# A nanobody on the helices of a bacterial DNA-binding protein

A methionine stands out from one helix of this bacterial DNA-binding protein, flanked by a glutamate and a leucine. In the starting model, a nanobody laid two phenylalanines against it and reached across to a second helix and the nearby loops.

The target sequence: MVDKLIKRKEAAEMLGISLDTLDHARMEGLITYVQYVENGCVYFTEVGLQEYIARSTHRARPKDNNPTFRKKRTARSEIRHR

The starting nanobody: QVQLVESGGGVVQPGRSLRLSCAASGSTSNIKAMGWYRQAPGKQRELVASIFILFDSTNYADSVKGRFTISRDNSKNTMYLQMNSLKPEDTAVYYCYAFAVDRDYYGRDVMENYWGQGTQVTVSS

Structure prediction before any mutation:
């Protein structure tokens, strides 16, 4: 069955999150998207949005929600945050 | 913050119907999606049905499409799952959930999930 395509701004509104948060989720592979043309508009599906919610529901929130404070080998990102 | 109370579970014969209810209370204005998960003994919790509050958009697991219907009343704080043509494989604990988005001190999105206590549905001769 073909899912309705949802524009980027509408998808963010449906989830109640910022466009930046949505873009981050897309770039990290946390949310399914559709893009017909390289560097073109990005679309989402309702199923994809629900799968994203399920990921958040299944996983406990990270102990550290701020990536710049994670105790990993990421010295450069700490330096760049003011 | 948000409390979810399920009701309507029980024991029924195959082919019968049940209607589950989930009442939400507390800070409900931040809820963006609600829905139902179920977990059968020895199995992982699976999504059954969901609804996005802003657009009243619904999704269903393939195994329940055409038999189950998720809905909300106009108050937007109570959600229902109408379960028709019940089968033994629908036997599970059904959990209401809510997905909410708030903001932290720095203005960043904080996604929060709330779960009900679960209600048992048993479909058996």
């Amino acid at each position: 069955m073909v899912d309705k395509l949802i524009k980027r701004k509408e998808a963010a509104e449906m989830l109640g999150i910022s466009l930046d948060t949505l873009d981050h989720a897309r770039m990290e592979g946390l949310i399914t998207y559709v893009q017909y043309v390289e560097n073109g508009c990005v679309y989402f599906t309702e199923v994809g949005l629900q799968e994203y919610i399920a990921r958040s529901t299944h996983r406990a929130r990270p102990k550290d929600n701020n990536p710049t404070f994670r105790k990993k080998r990421t010295a450069r990102s700490e330096i760049r945050h003011r | 913050q948000v409390q979810l109370v399920e009701s309507g579970g029980g024991v029924v014969q195959p082919g019968r119907s049940l209607r589950l209810s989930c009442a939400a209370s507390g800070s409900t204005s931040n809820i963006k999606a609600m829905g139902w998960y179920r977990q059968a003994p020895g199995k992982q919790r699976e999504l059954v049905a969901s609804i996005f509050i802003l657009f009243d958009s619904t999704n269903y697991a393939d195994s329940v499409k055409g038999r189950f219907t998720i809905s909300r009343d106009n108050s937007k704080n109570t959600m229902y799952l109408q379960m028709n043509s019940l089968k033994p494989e629908d036997t599970a604990v059904y959990y209401c959930y809510a997905f909410a988005v708030d903001r932290d001190y720095y203005g960043r999105d904080v996604m929060e999930n709330y779960w009900g206590q679960g209600t048992q549905v048993t479909v058996s001769s």

Both chains are numbered sequentially, without an antibody numbering scheme. Every structure and outcome here was computed, and none was measured.

At the start, the nanobody's CDR2 covered target M14 and extended to E46 and I53 on the second helix. Its CDR3 ran over target L15, I53 and the loop from G16 to S18. A script chose mutations in the nanobody, and each trial was built on and compared with the best design so far.

## The polar contacts of CDR2 and CDR3

Trial 1 combined N59→Y with D109→Q and was inferior by the score. Binder N59 had rested against target V47, while D109 in CDR3 had touched target I17 and hydrogen-bonded to T21 and to both the backbone and side chain of S18. The variant could not be placed reliably on the target. A short carboxylate suits such a cluster of hydrogen-bond donors, and glutamine may fit it poorly, but the bulky tyrosine could equally have been responsible.

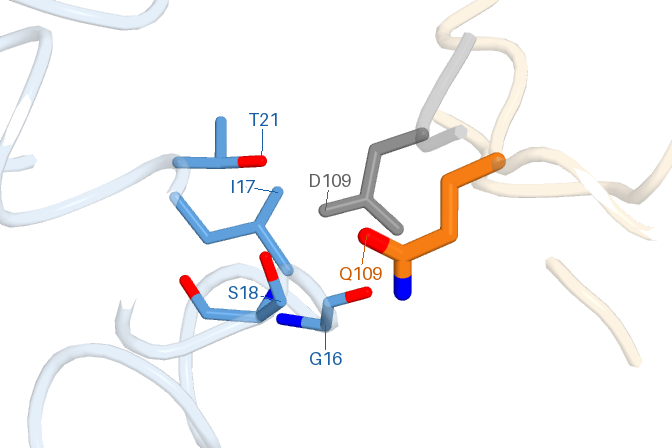
D109→Q near target I17, S18 and T21, with the variant overlaid on the earlier pose, the old side chain in gray, the new one in orange and target residues in blue. Dashes in these pictures mark polar contacts in a single prediction; the discussion ignores those that don't recur across predictions.

F52→I and D109→N, paired in trial 2, also gave an inferior design. Binder F52 in CDR2 had lain on a hydrophobic patch formed by target M14, L49 and I53, and the new model offered no dependable binding arrangement. Isoleucine removed a broad ring and asparagine removed a charge, so the loss could not be assigned to either. The starting design stayed in place.

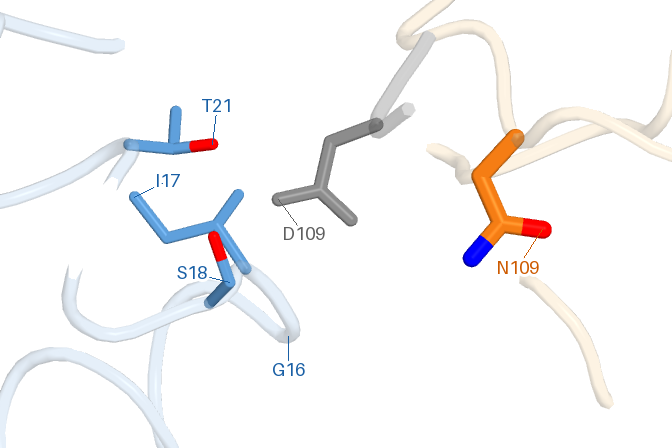
D109→N beside target I17, S18 and T21, with the variant superimposed on the earlier pose.

Trial 3 tested N59→R alone, and the score was about level. The arginine exchanged the contact with target V47 for a salt bridge to E46 and packing against Q50, and the nanobody shifted. Exposed charges are already well served by water, which may explain why pairing them brought no clear gain. The mutation was not kept.

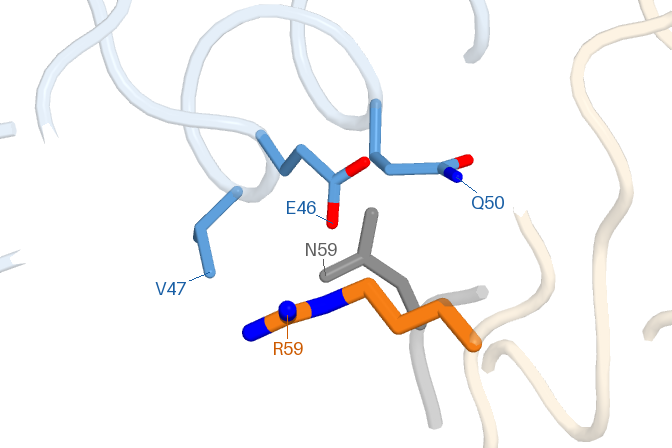
N59→R with target E46, V47 and Q50.

## CDR3 across the two helices

In trial 4, F99→Y proved superior by the score and was carried forward. The phenylalanine in CDR3 had packed against target L15 and I53. Tyrosine kept both contacts and added a hydrogen bond to the backbone of L15. The pose moved, and binder N113 lost its hydrogen bond to the backbone of target S56. A ring that could cover hydrophobic side chains while reaching a polar backbone group apparently outweighed that loss.

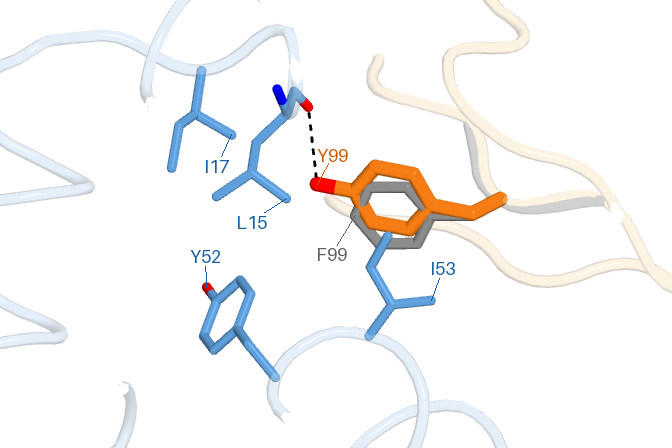
F99→Y among target L15, I17, Y52 and I53, with the old binder overlaid on the new pose.

Trial 5 made Y99→I, which was inferior and was dropped. Where tyrosine had spanned target L15 and I53, the isoleucine variant yielded no trustworthy pose. Hydrophobicity alone seemed insufficient here, since isoleucine has neither the ring's reach nor its hydrogen-bonding group.

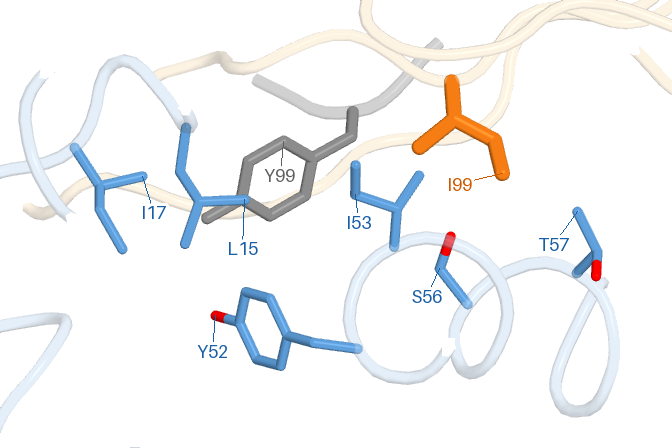
Y99→I near target L15, I17, Y52 and I53.

Y97→M and M111→P came together in trial 6, and the score rated the pair superior. Binder Y97 had hydrogen-bonded to target Q50, whereas the methionine only grazed I53. Binder M111 had by then been resting on target I17, and the proline merely brushed Y52, S56 and R59. The nanobody shifted, and its N113 gained a hydrogen bond to the backbone of target I53.

The lighter contacts at the mutated positions do not explain the gain. Proline may have restrained CDR3, or methionine may have let it settle differently. Neither was tested alone, and both were kept.

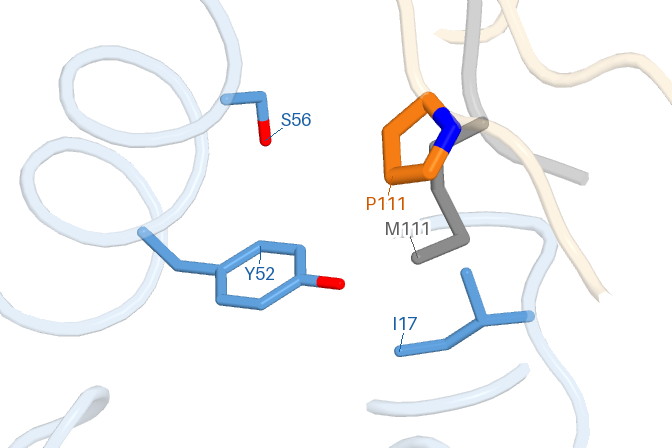
M111→P with target I17, Y52 and S56.

## CDR2 and the neighboring loops

Trial 7 introduced F52→V, and the result was far inferior by the score. The phenylalanine had been touching target M14, L49, Q50 and I53, joining the two helices under one side chain. With valine, the prediction no longer settled on a convincing complex. A small branched residue probably could not span that patch.

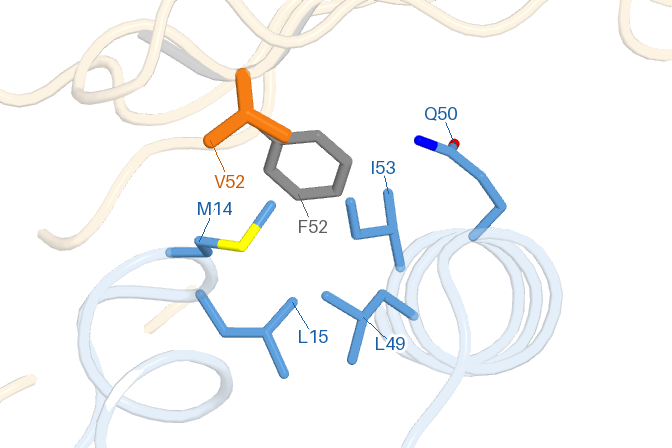
F52→V near target M14, L49, Q50 and I53, with the variant overlaid on the earlier pose.

F52→Q, in trial 8, was likewise far inferior. Glutamine reaches further than valine, but it offered a polar amide to the largely nonpolar surface of target M14, L49 and I53, and the nanobody's placement was again uncertain. These single mutations suggested a need for both breadth and hydrophobicity, and F52 stayed.

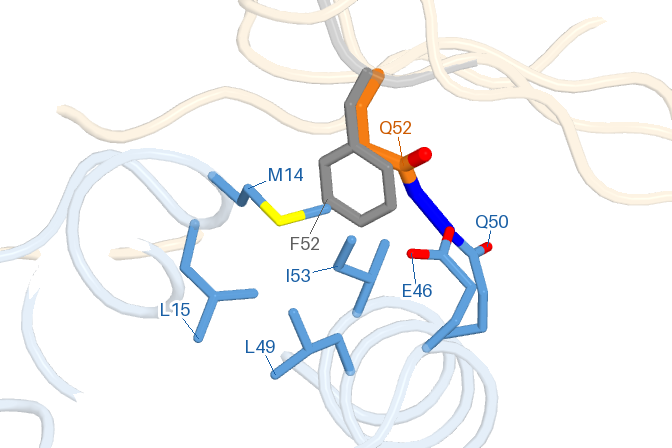
F52→Q among target M14, E46, L49, Q50 and I53.

Trial 9 reversed a CDR3 charge with D104→R and left the score essentially unchanged. Neither side chain held a consistent contact with the target, so the position probably faced mostly solvent. Elsewhere, binder V101 lost its packing on target I17, and binder N113 lost a hydrogen bond to target T57, without evident cost. The mutation was set aside.

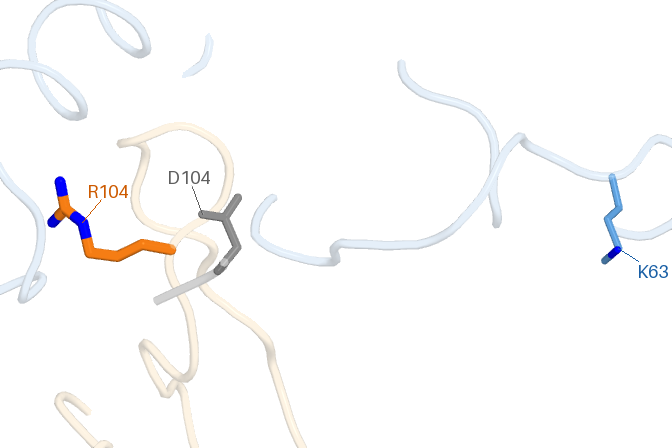
D104→R, shown with target K63.

With A33→F, trial 10 produced a superior design, which became the best design so far. The alanine in CDR1 had scarcely reached target I53, while phenylalanine packed against both I53 and Q50. The ring likely filled spare room beside the second helix, covering nonpolar surface that a methyl group could not. Binder N113 lost its hydrogen bond to target T57 here too.

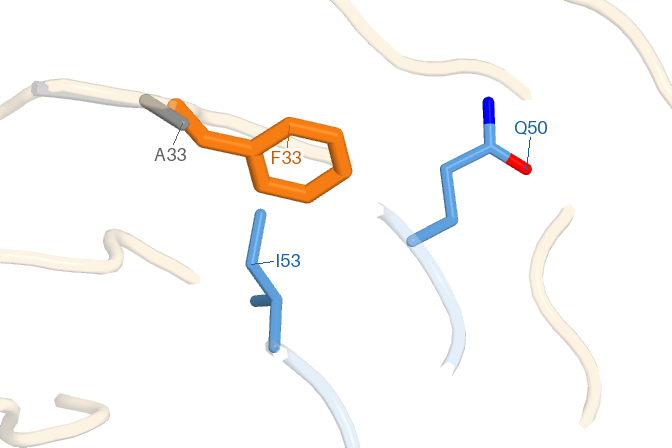
A33→F against target Q50 and I53.

Trial 11 joined F52→T to Y105→W and came out far inferior. Binder F52 had been contacting target M14, E46, L49, Q50 and I53, whereas Y105 in CDR3 had no lasting partner. No credible pose emerged, and neither mutation was kept. The small, polar threonine is the likelier cause, given the other substitutions at 52, although a contribution from the tryptophan cannot be excluded.

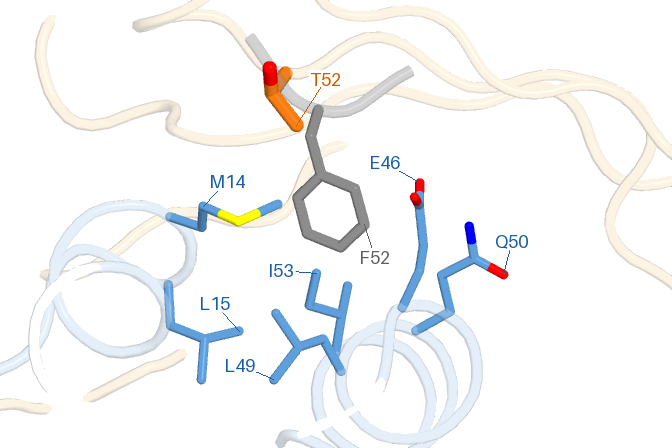
F52→T near target M14, L49, Q50 and I53.

For F55→L in trial 12, the score was comparable to that of the best design so far. This second CDR2 phenylalanine had packed on target E10 and M14. Leucine retained only M14, while binder N113 picked up a contact with target T57. A ring was evidently dispensable at this edge of the patch, but leucine offered no advantage and was not adopted.

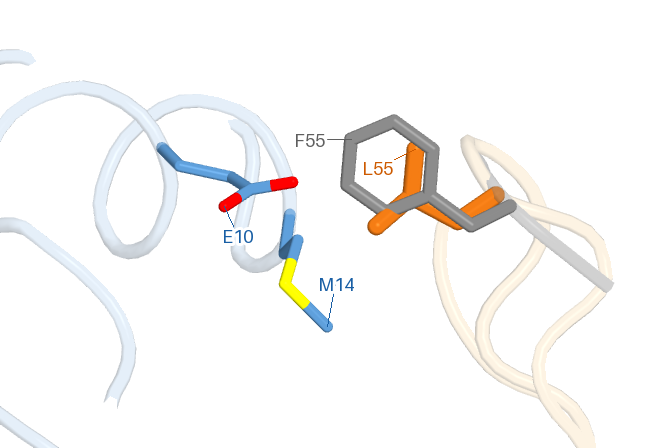
F55→L beside target E10 and M14.

Trial 13 paired F55→H with D104→Q, and the score again barely moved. Histidine packed on target M14 and hydrogen-bonded to E10, while the glutamine stayed out of regular contact. All three side chains seen at binder position 55 touched the methionine, which may be all that position needed to do. Neither mutation went forward.

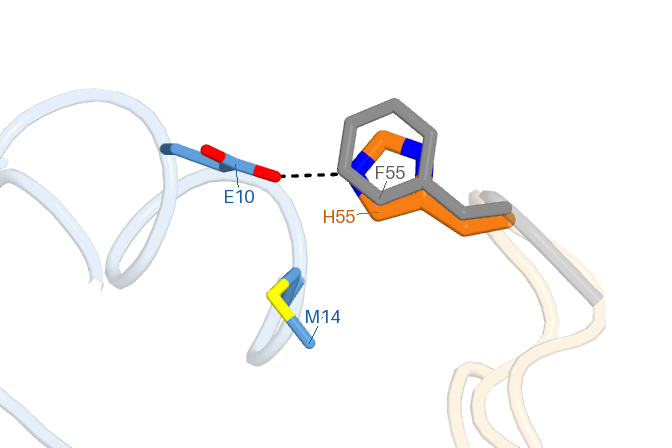
F55→H with target E10 and M14.

## CDR3 beside target L15, Y52 and I53

Y99→F and P111→K, combined in trial 14, were inferior by the score and were discarded. Phenylalanine still packed on target L15 and I53, but lost the hydrogen bond to the L15 backbone and the contact with S56. Lysine packed on and hydrogen-bonded to target Y52, which proline had only skimmed, and binder N113 gained packing on target T57. Losing the hydroxyl fits the lesson of trial 4, though removing the proline may also have mattered.

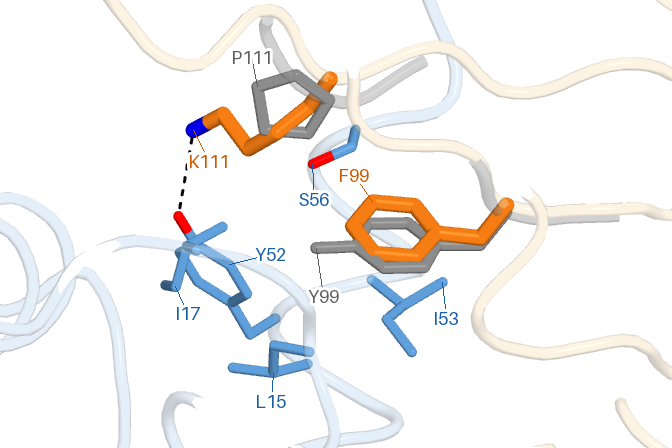
Y99→F and P111→K near target L15, Y52, I53 and S56.

Trial 15 made Y99→E, with a far inferior result. The tyrosine had touched target L15, I53 and S56, and without it the model found no reliable placement. Glutamate would bring a charge against hydrophobic side chains, and it cannot ordinarily donate a hydrogen bond to a backbone carbonyl.

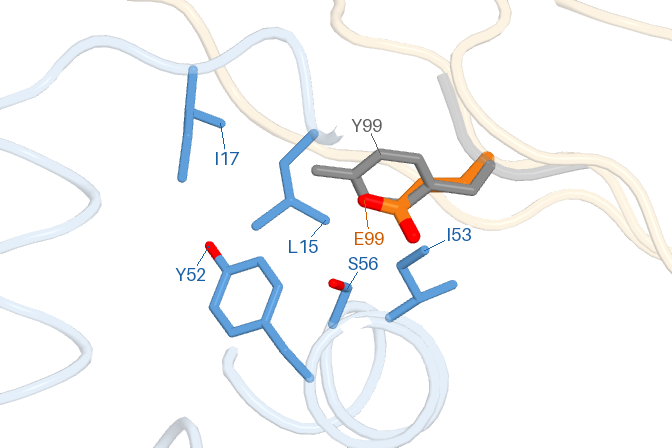
Y99→E near target L15, I53 and S56, with the variant superimposed on the earlier pose.

The score also judged Y99→D, in trial 16, far inferior. This variant too lacked a well-defined pose. Aspartate carries the same charge on a shorter arm, so it presumably covered even less of target L15 and I53. Neither acidic residue was retained.

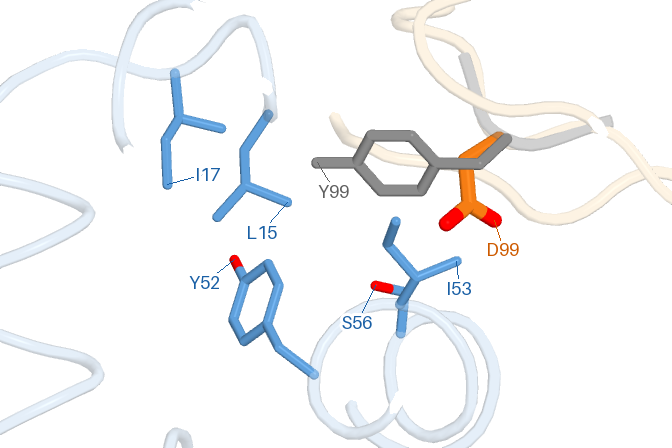
Y99→D near target L15, I53 and S56, with the variant overlaid on the earlier pose.

Trial 17 tried Y99→S, which was far inferior and was left behind. Serine made only glancing contact with target I53 and none with L15, and the nanobody shifted. Binder P111 gained packing on target Y52, but binder S50, F52 and V101 lost their contacts with target Q50, E46 and I17, respectively. A hydroxyl seemed of little use without a ring to position it and fill the space.

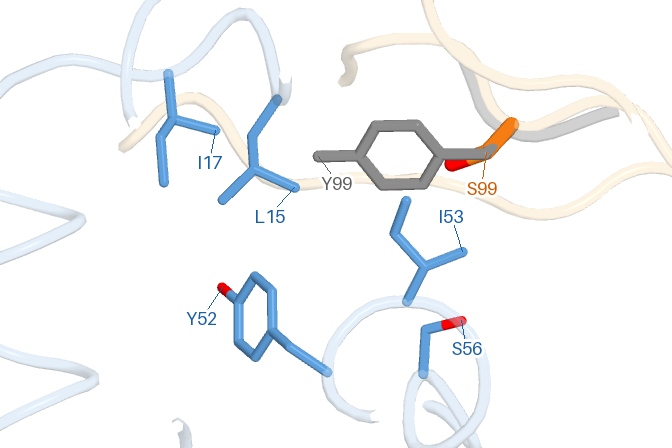
Y99→S among target L15, I17, Y52 and I53.

In trial 18, Y99→W was superior by the score and was kept. Tryptophan preserved the hydrogen bond to the backbone of target L15 and the packing on L15 and I53, and it traded S56 for Y52 and H58. As the pose adjusted, binder M97 packed on target I53, binder P111 met target H58, and binder N113 hydrogen-bonded to the backbone of target R55. The indole probably suited the site because it pairs a hydrogen-bond donor with a larger aromatic face.

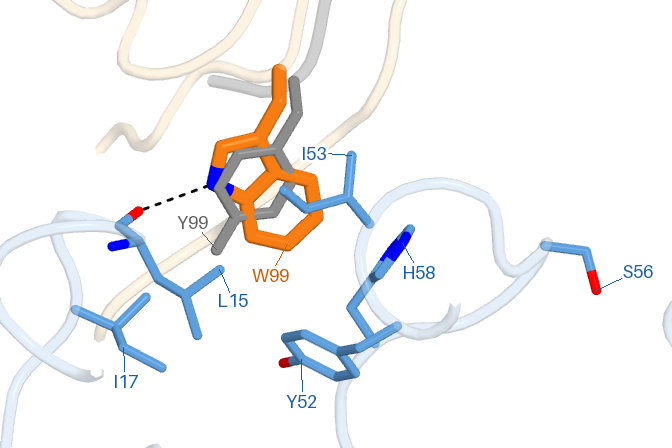
Y99→W with target L15, Y52, I53 and H58.

## The whole interface

The best design overall carried A33→F, Y97→M, F99→W and M111→P. It was far superior to the start by the score, and its interface was predicted with confidence.

The final nanobody: QVQLVESGGGVVQPGRSLRLSCAASGSTSNIKFMGWYRQAPGKQRELVASIFILFDSTNYADSVKGRFTISRDNSKNTMYLQMNSLKPEDTAVYYCMAWAVDRDYYGRDVPENYWGQGTQVTVSS

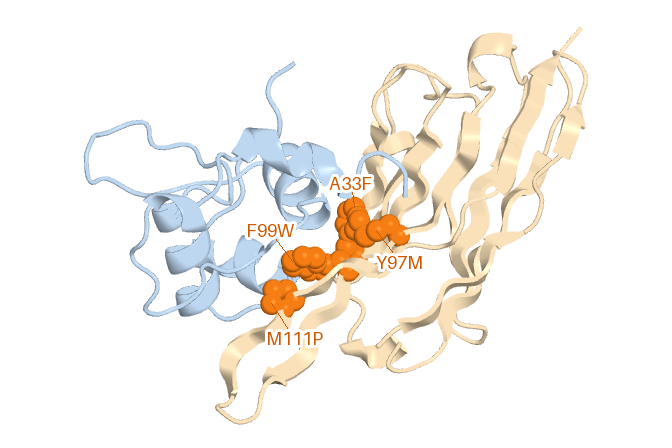
The final complex, with the target in pale blue, the nanobody in pale orange and side chains that differ from the start as orange spheres.

The predictions favor a binder that covers the hydrophobic surface of target M14, L15, L49 and I53 with aromatic rings. At binder position 52 they favor phenylalanine, bridging the two helices. At 99 they favor a large ring that can also hydrogen-bond to the target's L15 backbone, with tryptophan ahead of tyrosine and tyrosine ahead of phenylalanine. At 33 they favor phenylalanine over alanine, to cover target Q50 and I53.

Binder M97 and P111 are supported only as a pair. Binder D109 kept its hydrogen bonds to target S18 and T21 and seems worth preserving, although it was never mutated alone. Positions 55 and 104 tolerated varied side chains, and a salt bridge from 59 added no clear benefit. The substitutions to avoid are small, branched or polar residues at 52 and nonaromatic residues at 99, especially acidic or very small ones.